The target was ferrous iron transport protein A from Actinomycetes.

Target sequence: MRQDWPAGALAAGSRVVVVRDPGWDGPWRNEFLGTIDAMGAPEPVEHRHARAGELAYWVTFDEPQYDGDGDGPYRKAWIWDRYLRPSP

Starting minibinder: SLSREEKRKIIEDFIEEIKKSGKFSEDPSRSNPLYGNLAMLKFLLRFSDGKEDLEEALRIIEKARAQ

The predicted pose of the binder on its target:
């Protein structure tokens, strides 16, 4: 386990669904599966729209994805916790 | 000091550079916030009146270009 990994954060290797947020839609065209990547530890988001203490994670995607402008393909991204749900 | 419009143009030019290169994801062994954050950055710029979003984007661009 990396020592710089925040306590209570999703562990590297965790399966997630990248989802839209009802209050603040998000940058992705679709909802899709991914995995929390160990390439960098999660970090607090310093943005006025982020929740207090909200983390963002590196996520590697199962399939190439496109953003709302149609740009891509993306195979990984830095994703705010508000757009992540545990995968069953 | 740059105007809001000048900052936005610099960022948009850099986004276009990435689109032309096709480098939307970077080598997993590296952590470059811009490449991993590009979709969110573009989203924020569409809805932002925020000087802080523009300043953060410029810092990220400068860091990426120093690589």
């Amino acid at each position: 386990m990396r020592q710089d990994w925040p306590a209570g954060a999703l562990a590297a290797g965790s399966r997630v669904v990248v989802v839209r947020d009802p209050g603040w839609d998000g940058p992705w065209r679709n909802e899709f599966l991914g995995t929390i990547d160990a390439m960098g530890a999660p970090e607090p988001v310093e943005h006025r729209h982020a929740r207090a203490g909200e983390l963002a994670y590196w996520v590697t995607f199962d399939e190439p994805q496109y953003d709302g402008d149609g740009d891509g393909p993306y195979r990984k991204a830095w994703i705010w916790d508000r757009y992540l749900r545990p995968s069953p | 000091s740059l105007s809001r419009e000048e900052k936005r143009k610099i960022i948009e030019d850099f986004i276009e550079e990435i689109k032309k290169s096709g480098k939307f994801s970077e080598d997993p062994s590296r952590s470059n916030p811009l490449y991993g954050n590009l979709a969110m950055l573009k989203f924020l710029l569409r809805f932002s009146d925020g000087k802080e979003d523009l300043e953060e984007a410029l810092r990220i661009i400068e860091k990426a270009r120093a690589q």

All structures and effects on binding described here were predicted by computation, and none was measured experimentally.

Introduced into the starting binder, N37V was a predicted improvement for binding. Asn37, in helix 2, had only grazed the target's Trp78, whereas valine settled against the target's Trp58. A nonpolar side chain probably suited these aromatic rings better than an amide did. The binder's Ser25 and Tyr35 also gained hydrogen bonds to the target, and the variant became the running best.

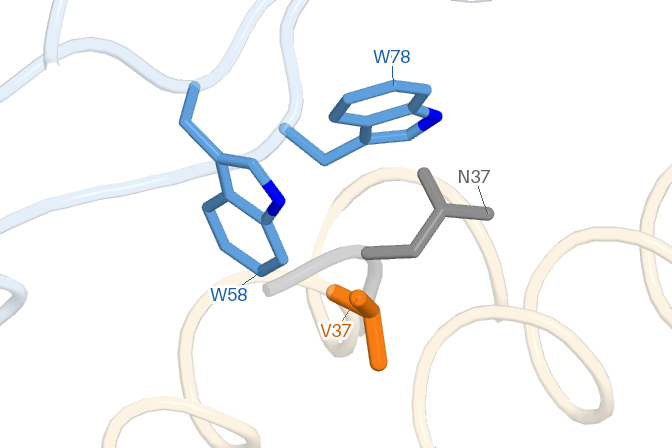
N37V beside target Trp58 and Trp78, with the old side chain gray, the new one orange and target residues blue. Each close-up shows one of several predicted models, with close polar atoms joined by dashes; the text goes by what most predictions agree on, which may be fewer bonds.

The D53H variant was expected to bind less tightly than the running best. In helix 3, histidine kept a hydrogen bond to the target's His47 and reached its Trp24, but gave up the salt bridge from Asp53 to target Arg48. The lost charge pair may have outweighed the added packing, and Asp53 stayed.

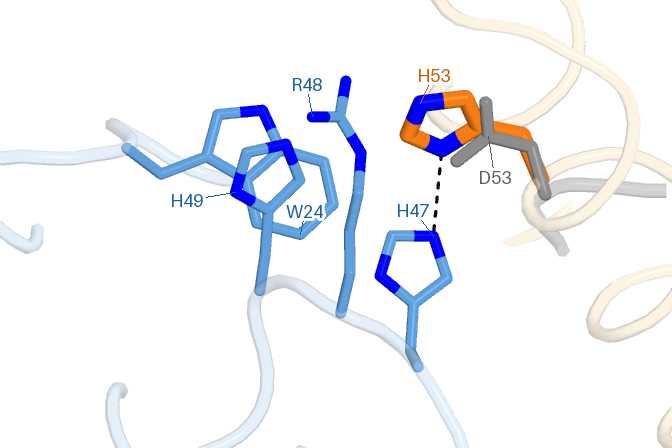
D53H with target Trp24, His47, Arg48 and His49.

For the variant with K7Q and F47W, predicted binding improved. Position 7, in helix 1, made no lasting target contact before or after. In helix 2, Trp47 lay against the target's Trp24 as phenylalanine had, while binder Arg59 gained contact with target Glu46. The broader ring was a plausible cause, though neither mutation was tested alone. Both were carried forward.

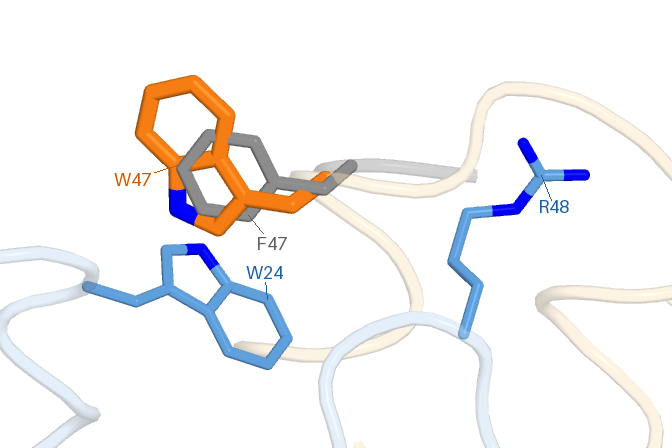
F47W with target Trp24 and Arg48.

As for F43V, the binder ended up binding worse in the prediction. Phe43, in helix 2, had spanned the target's Trp24, Gly26 and Pro27. Valine still met the glycine and proline but was apparently too short to reach the tryptophan, and the mutation was dropped.

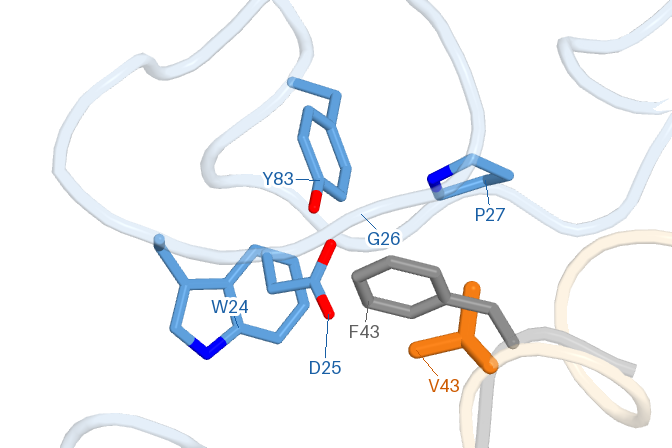
F43V with target Trp24, Gly26, Pro27 and their neighbours.

The next step made the change V37L, and the computed outcome for binding was an improvement. Valine had rested against the target's Trp58 alone, while the longer leucine also reached Trp78, probably covering more of this hydrophobic patch. Meanwhile, binder Arg59 switched its salt bridge from target Glu46 to Glu43. Leu37 joined the running best.

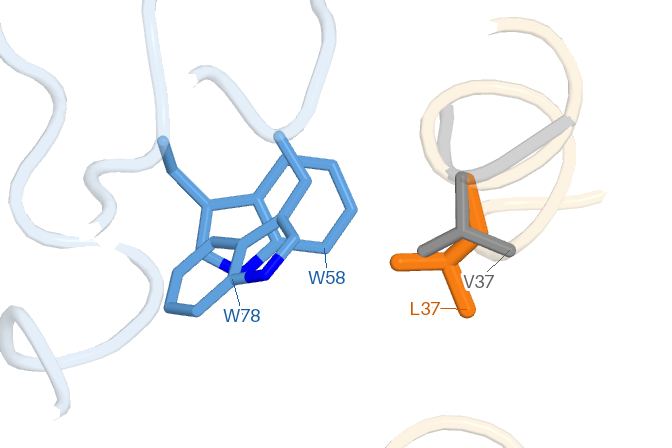
V37L with target Trp58 and Trp78.

Introduced together, K42E and F43Y were a large setback for predicted binding, and the variant could not be placed reliably on the target. Lys42, in helix 2, had formed salt bridges with the target's Asp67, Asp69 and Asp71, a cluster likely to repel glutamate. Tyrosine also added a hydroxyl to the ring that had lain across target Trp24, Gly26 and Pro27. Their separate effects were unknown, and neither was kept.

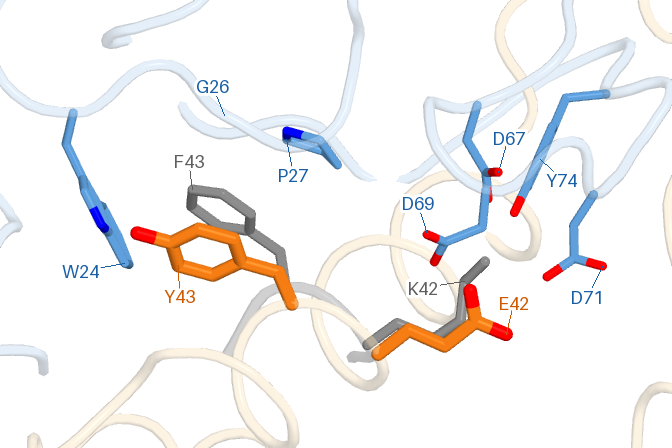
K42E and F43Y laid onto the earlier design's pose, with target Trp24, Pro27, Asp67, Asp69 and Asp71.

The variant with Y35F and G36F, both in helix 2, was expected to bind far less tightly than the running best. Phe35 stayed against the target's Tyr74 but lost the tyrosine's hydrogen bond to the backbone of target Gly72. Phe36 preserved the glycine's backbone hydrogen bond with target Trp78 and added contacts with Trp58 and Lys76. These contacts alone did not explain so large a decline, and the pair was discarded.

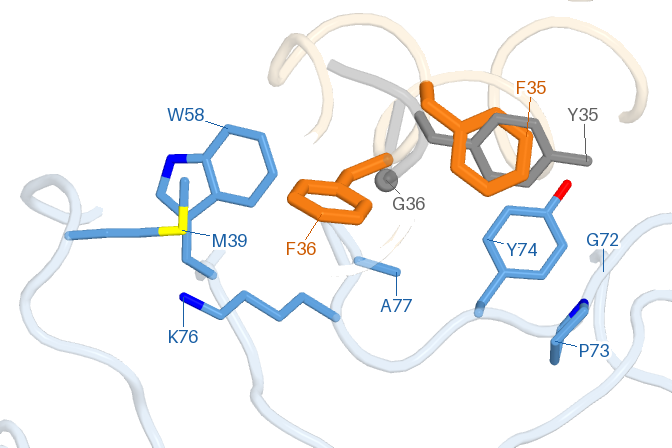
Y35F and G36F with target Trp58, Gly72, Tyr74 and Lys76.

For the variant with R59N and I60Y, modelled binding deteriorated sharply. In helix 3, Arg59 had paired with the target's Glu43, whereas the shorter, neutral asparagine only brushed Glu46. Ile60 had lightly touched target Trp78, and tyrosine found no steady partner. Losing the salt bridge may have contributed, as may the loss of binder Tyr35's hydrogen bond. The running best stood.

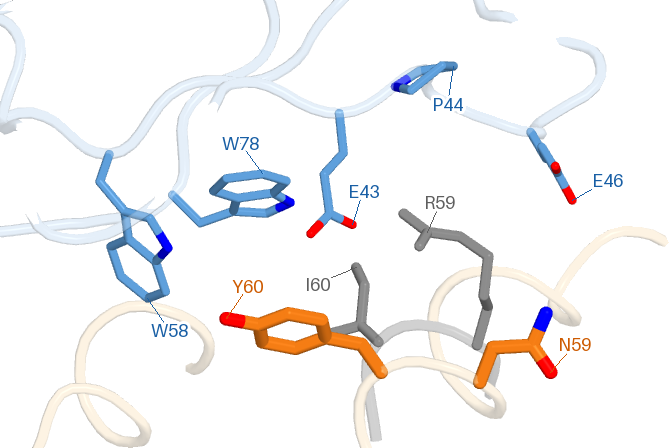
R59N and I60Y with target Glu43, Glu46 and Trp78.

As for E56F, the binder ended up with much weaker predicted binding. Glu56, in helix 3, had touched the target's Val45 and hydrogen-bonded to the backbone of its Glu46. Phenylalanine contacted both residues and target Trp78 but could not form that bond, and binder Met40 lost contact with target Pro27 and Tyr83. Extra hydrophobic surface apparently did not repay these losses, so Glu56 remained.

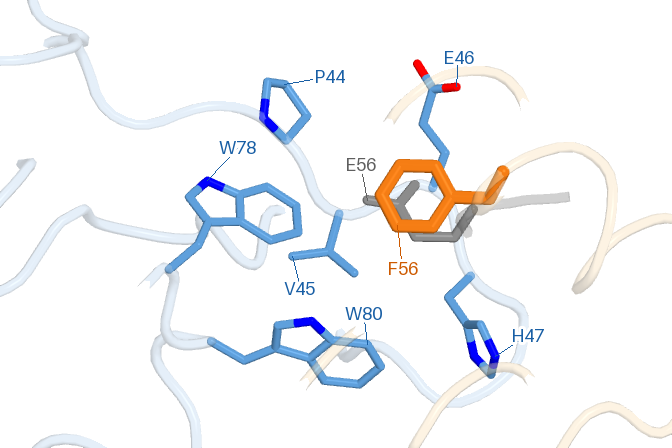
E56F with target Val45, Glu46, His47 and Trp78.

Another step paired L37E with M40N, and the computed outcome for binding was a steep decline. Glu37 still lay against the target's Trp58 and Trp78 but brought a charge to their nonpolar faces. Met40, also in helix 2, had nestled among target Pro27, Trp80 and Tyr83, while asparagine offered only a hydrogen bond to Trp80. Either mutation could have cost hydrophobic burial, and both were set aside.

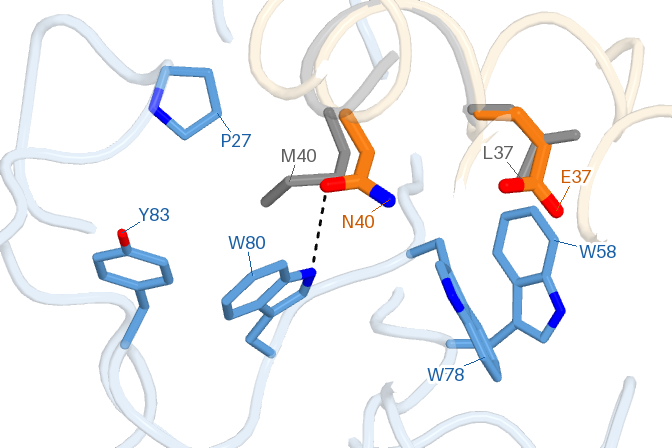
L37E and M40N with target Pro27, Trp58, Trp78, Trp80 and Tyr83.

Introduced into helix 2, G36I and A39E were a major setback for predicted binding, leaving no trustworthy model of the complex. Gly36 had bonded backbone to backbone with the target's Trp78, and Ala39 had fitted against its Pro27, Trp28 and Tyr74. Such a close approach probably left little room for larger side chains, and nearby target aspartates may have repelled the glutamate. The small residues stayed.

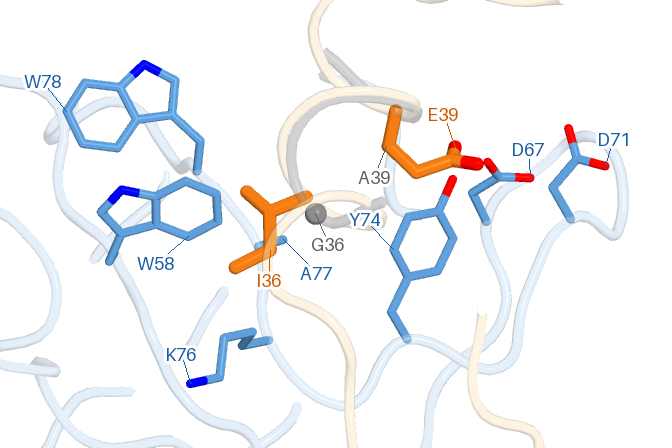
G36I and A39E laid onto the earlier design's pose, with target Trp58, Asp67, Asp71, Tyr74 and Trp78.

The variant with Y35F alone was expected to bind about as well as the running best, which it did not replace. Phenylalanine again lost the hydrogen bond and packing with target Gly72 while staying against Tyr74, so the hydroxyl seemed dispensable. This pointed to G36F as the main liability in the earlier pair, perhaps because its ring crowded a closely fitted spot.

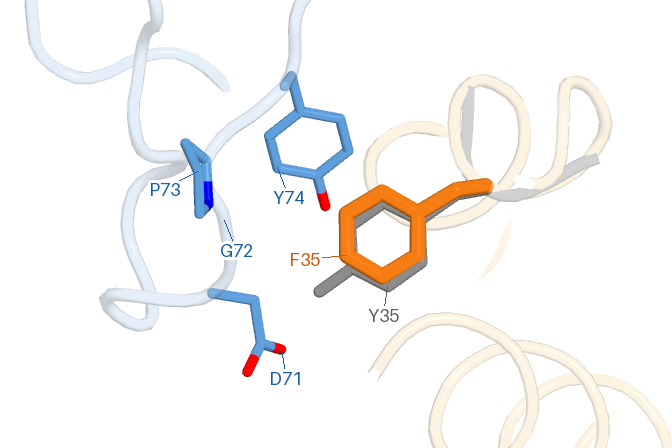
Y35F with target Asp71, Gly72, Pro73 and Tyr74.

For the variant with S25Y and F43S, predicted binding deteriorated greatly, and no dependable bound arrangement emerged. Ser25, in a binder loop, had lacked a stable target contact, whereas Phe43 had covered target Trp24, Gly26 and Pro27. A penalty for removing that ring would agree with F43V, although the new tyrosine could also have interfered. Neither mutation was retained.

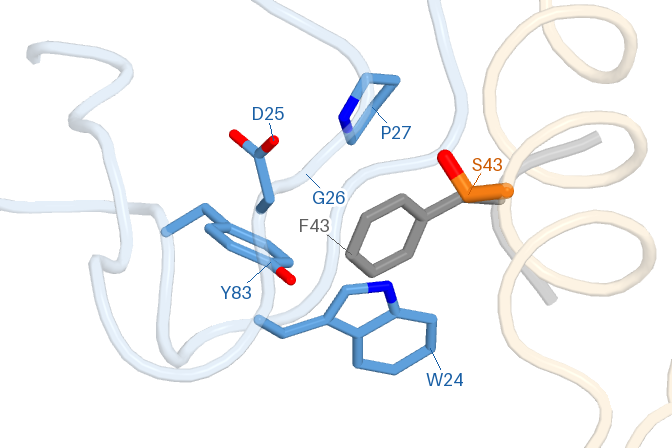
F43S with target Trp24, Gly26, Pro27 and their neighbours.

As for K19R with F24V, the binder ended up binding better in the prediction. Lys19, in helix 1, had scarcely reached the target's Asp71, but arginine, with its longer reach, formed a salt bridge to it. In the following loop, Val24 gave up phenylalanine's contact with target Pro73, while binder Pro28 met target Gly72 and binder Ser29 bonded to the backbone of target Arg75. The gain could have come from the bridge, the loop contacts or both, and the pair was carried forward.

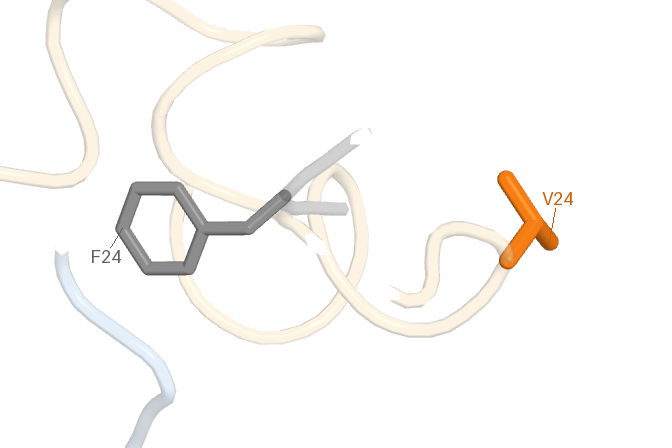
F24V with the old binder laid onto the new pose and no target residue close enough to draw.

A further step combined D27E with L37K, and the computed outcome for binding was a large decline. At loop position 27, the salt bridge moved from the target's Arg75 to Lys76, and binder Pro28 and Ser29 lost their newly gained contacts. Lys37 still touched target Trp58 and Trp78 but, like glutamate before it, put a charge on a hydrophobic patch. Either change might have been costly, and both were rejected.

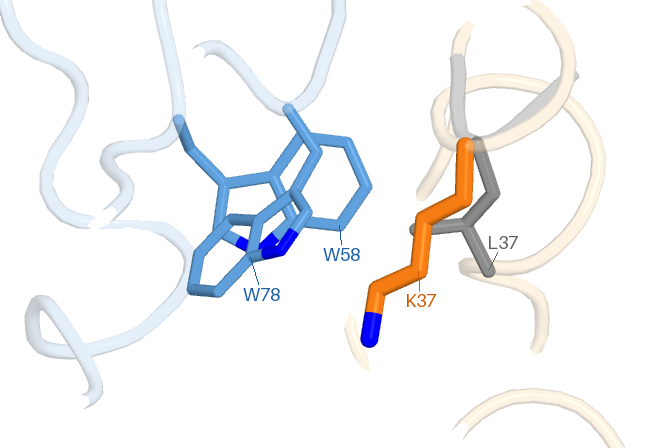
L37K with target Trp58 and Trp78.

Introduced into the running best, Y35T was a severe setback for predicted binding and was not kept. Threonine lost the contacts with target Gly72 and only skimmed Tyr74, while binder Asp27 lost its salt bridge to target Arg75. Since phenylalanine had been tolerated here, the aromatic ring appeared to matter much more than the hydroxyl.

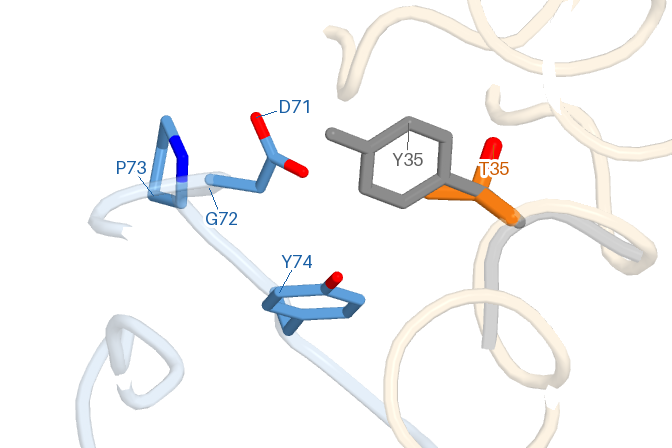
Y35T with target Asp71, Gly72, Pro73 and Tyr74.

The best design overall carried K7Q, K19R, F24V, N37L and F47W. Its interface was modelled with confidence, and it was predicted to bind far better than the starting binder.

Final sequence: SLSREEQRKIIEDFIEEIRKSGKVSEDPSRSNPLYGLLAMLKFLLRWSDGKEDLEEALRIIEKARAQ

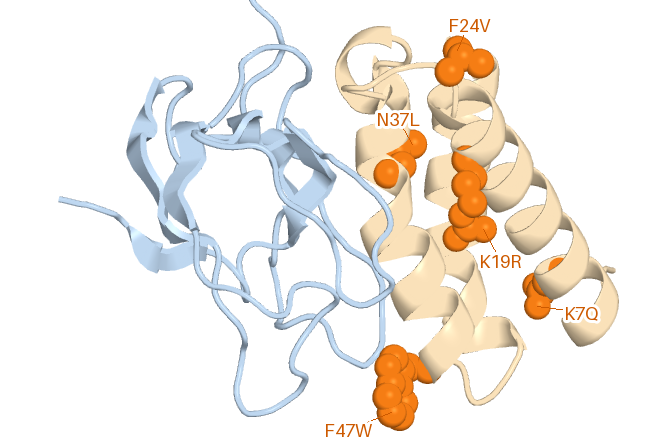
The whole final complex, with the target pale blue, the binder pale orange and side chains that differ from the start as orange spheres.

Against this target, the predictions favored a binder whose helix 2 laid nonpolar side chains across an aromatic surface. Leu37 covered the target's Trp58 and Trp78, Met40 met its Pro27, Trp80 and Tyr83, and Phe43 and Trp47 shared its Trp24. Binder position 35 called for an aromatic ring against target Tyr74, while Gly36 and Ala39 seemed best left small.

Around that core, the favored design matched the target's charges. Its Arg19, Lys42 and Arg46 faced the target's cluster of Asp67, Asp69 and Asp71, and its Arg59 and Lys63 paired with target Glu43. Binder Asp27 met target Arg75, binder Asp49 and Asp53 met target Arg48, and binder Glu56 held the backbone of target Glu46. The predictions argued against shrinking the binder's rings at 35 and 43, adding bulk at 36, or trading the acids at 53 and 56 for ring contacts. Less directly, because the mutations came in pairs, they also discouraged a charge at 37, a short polar residue at 40 or 59, and an acid at 39 or 42.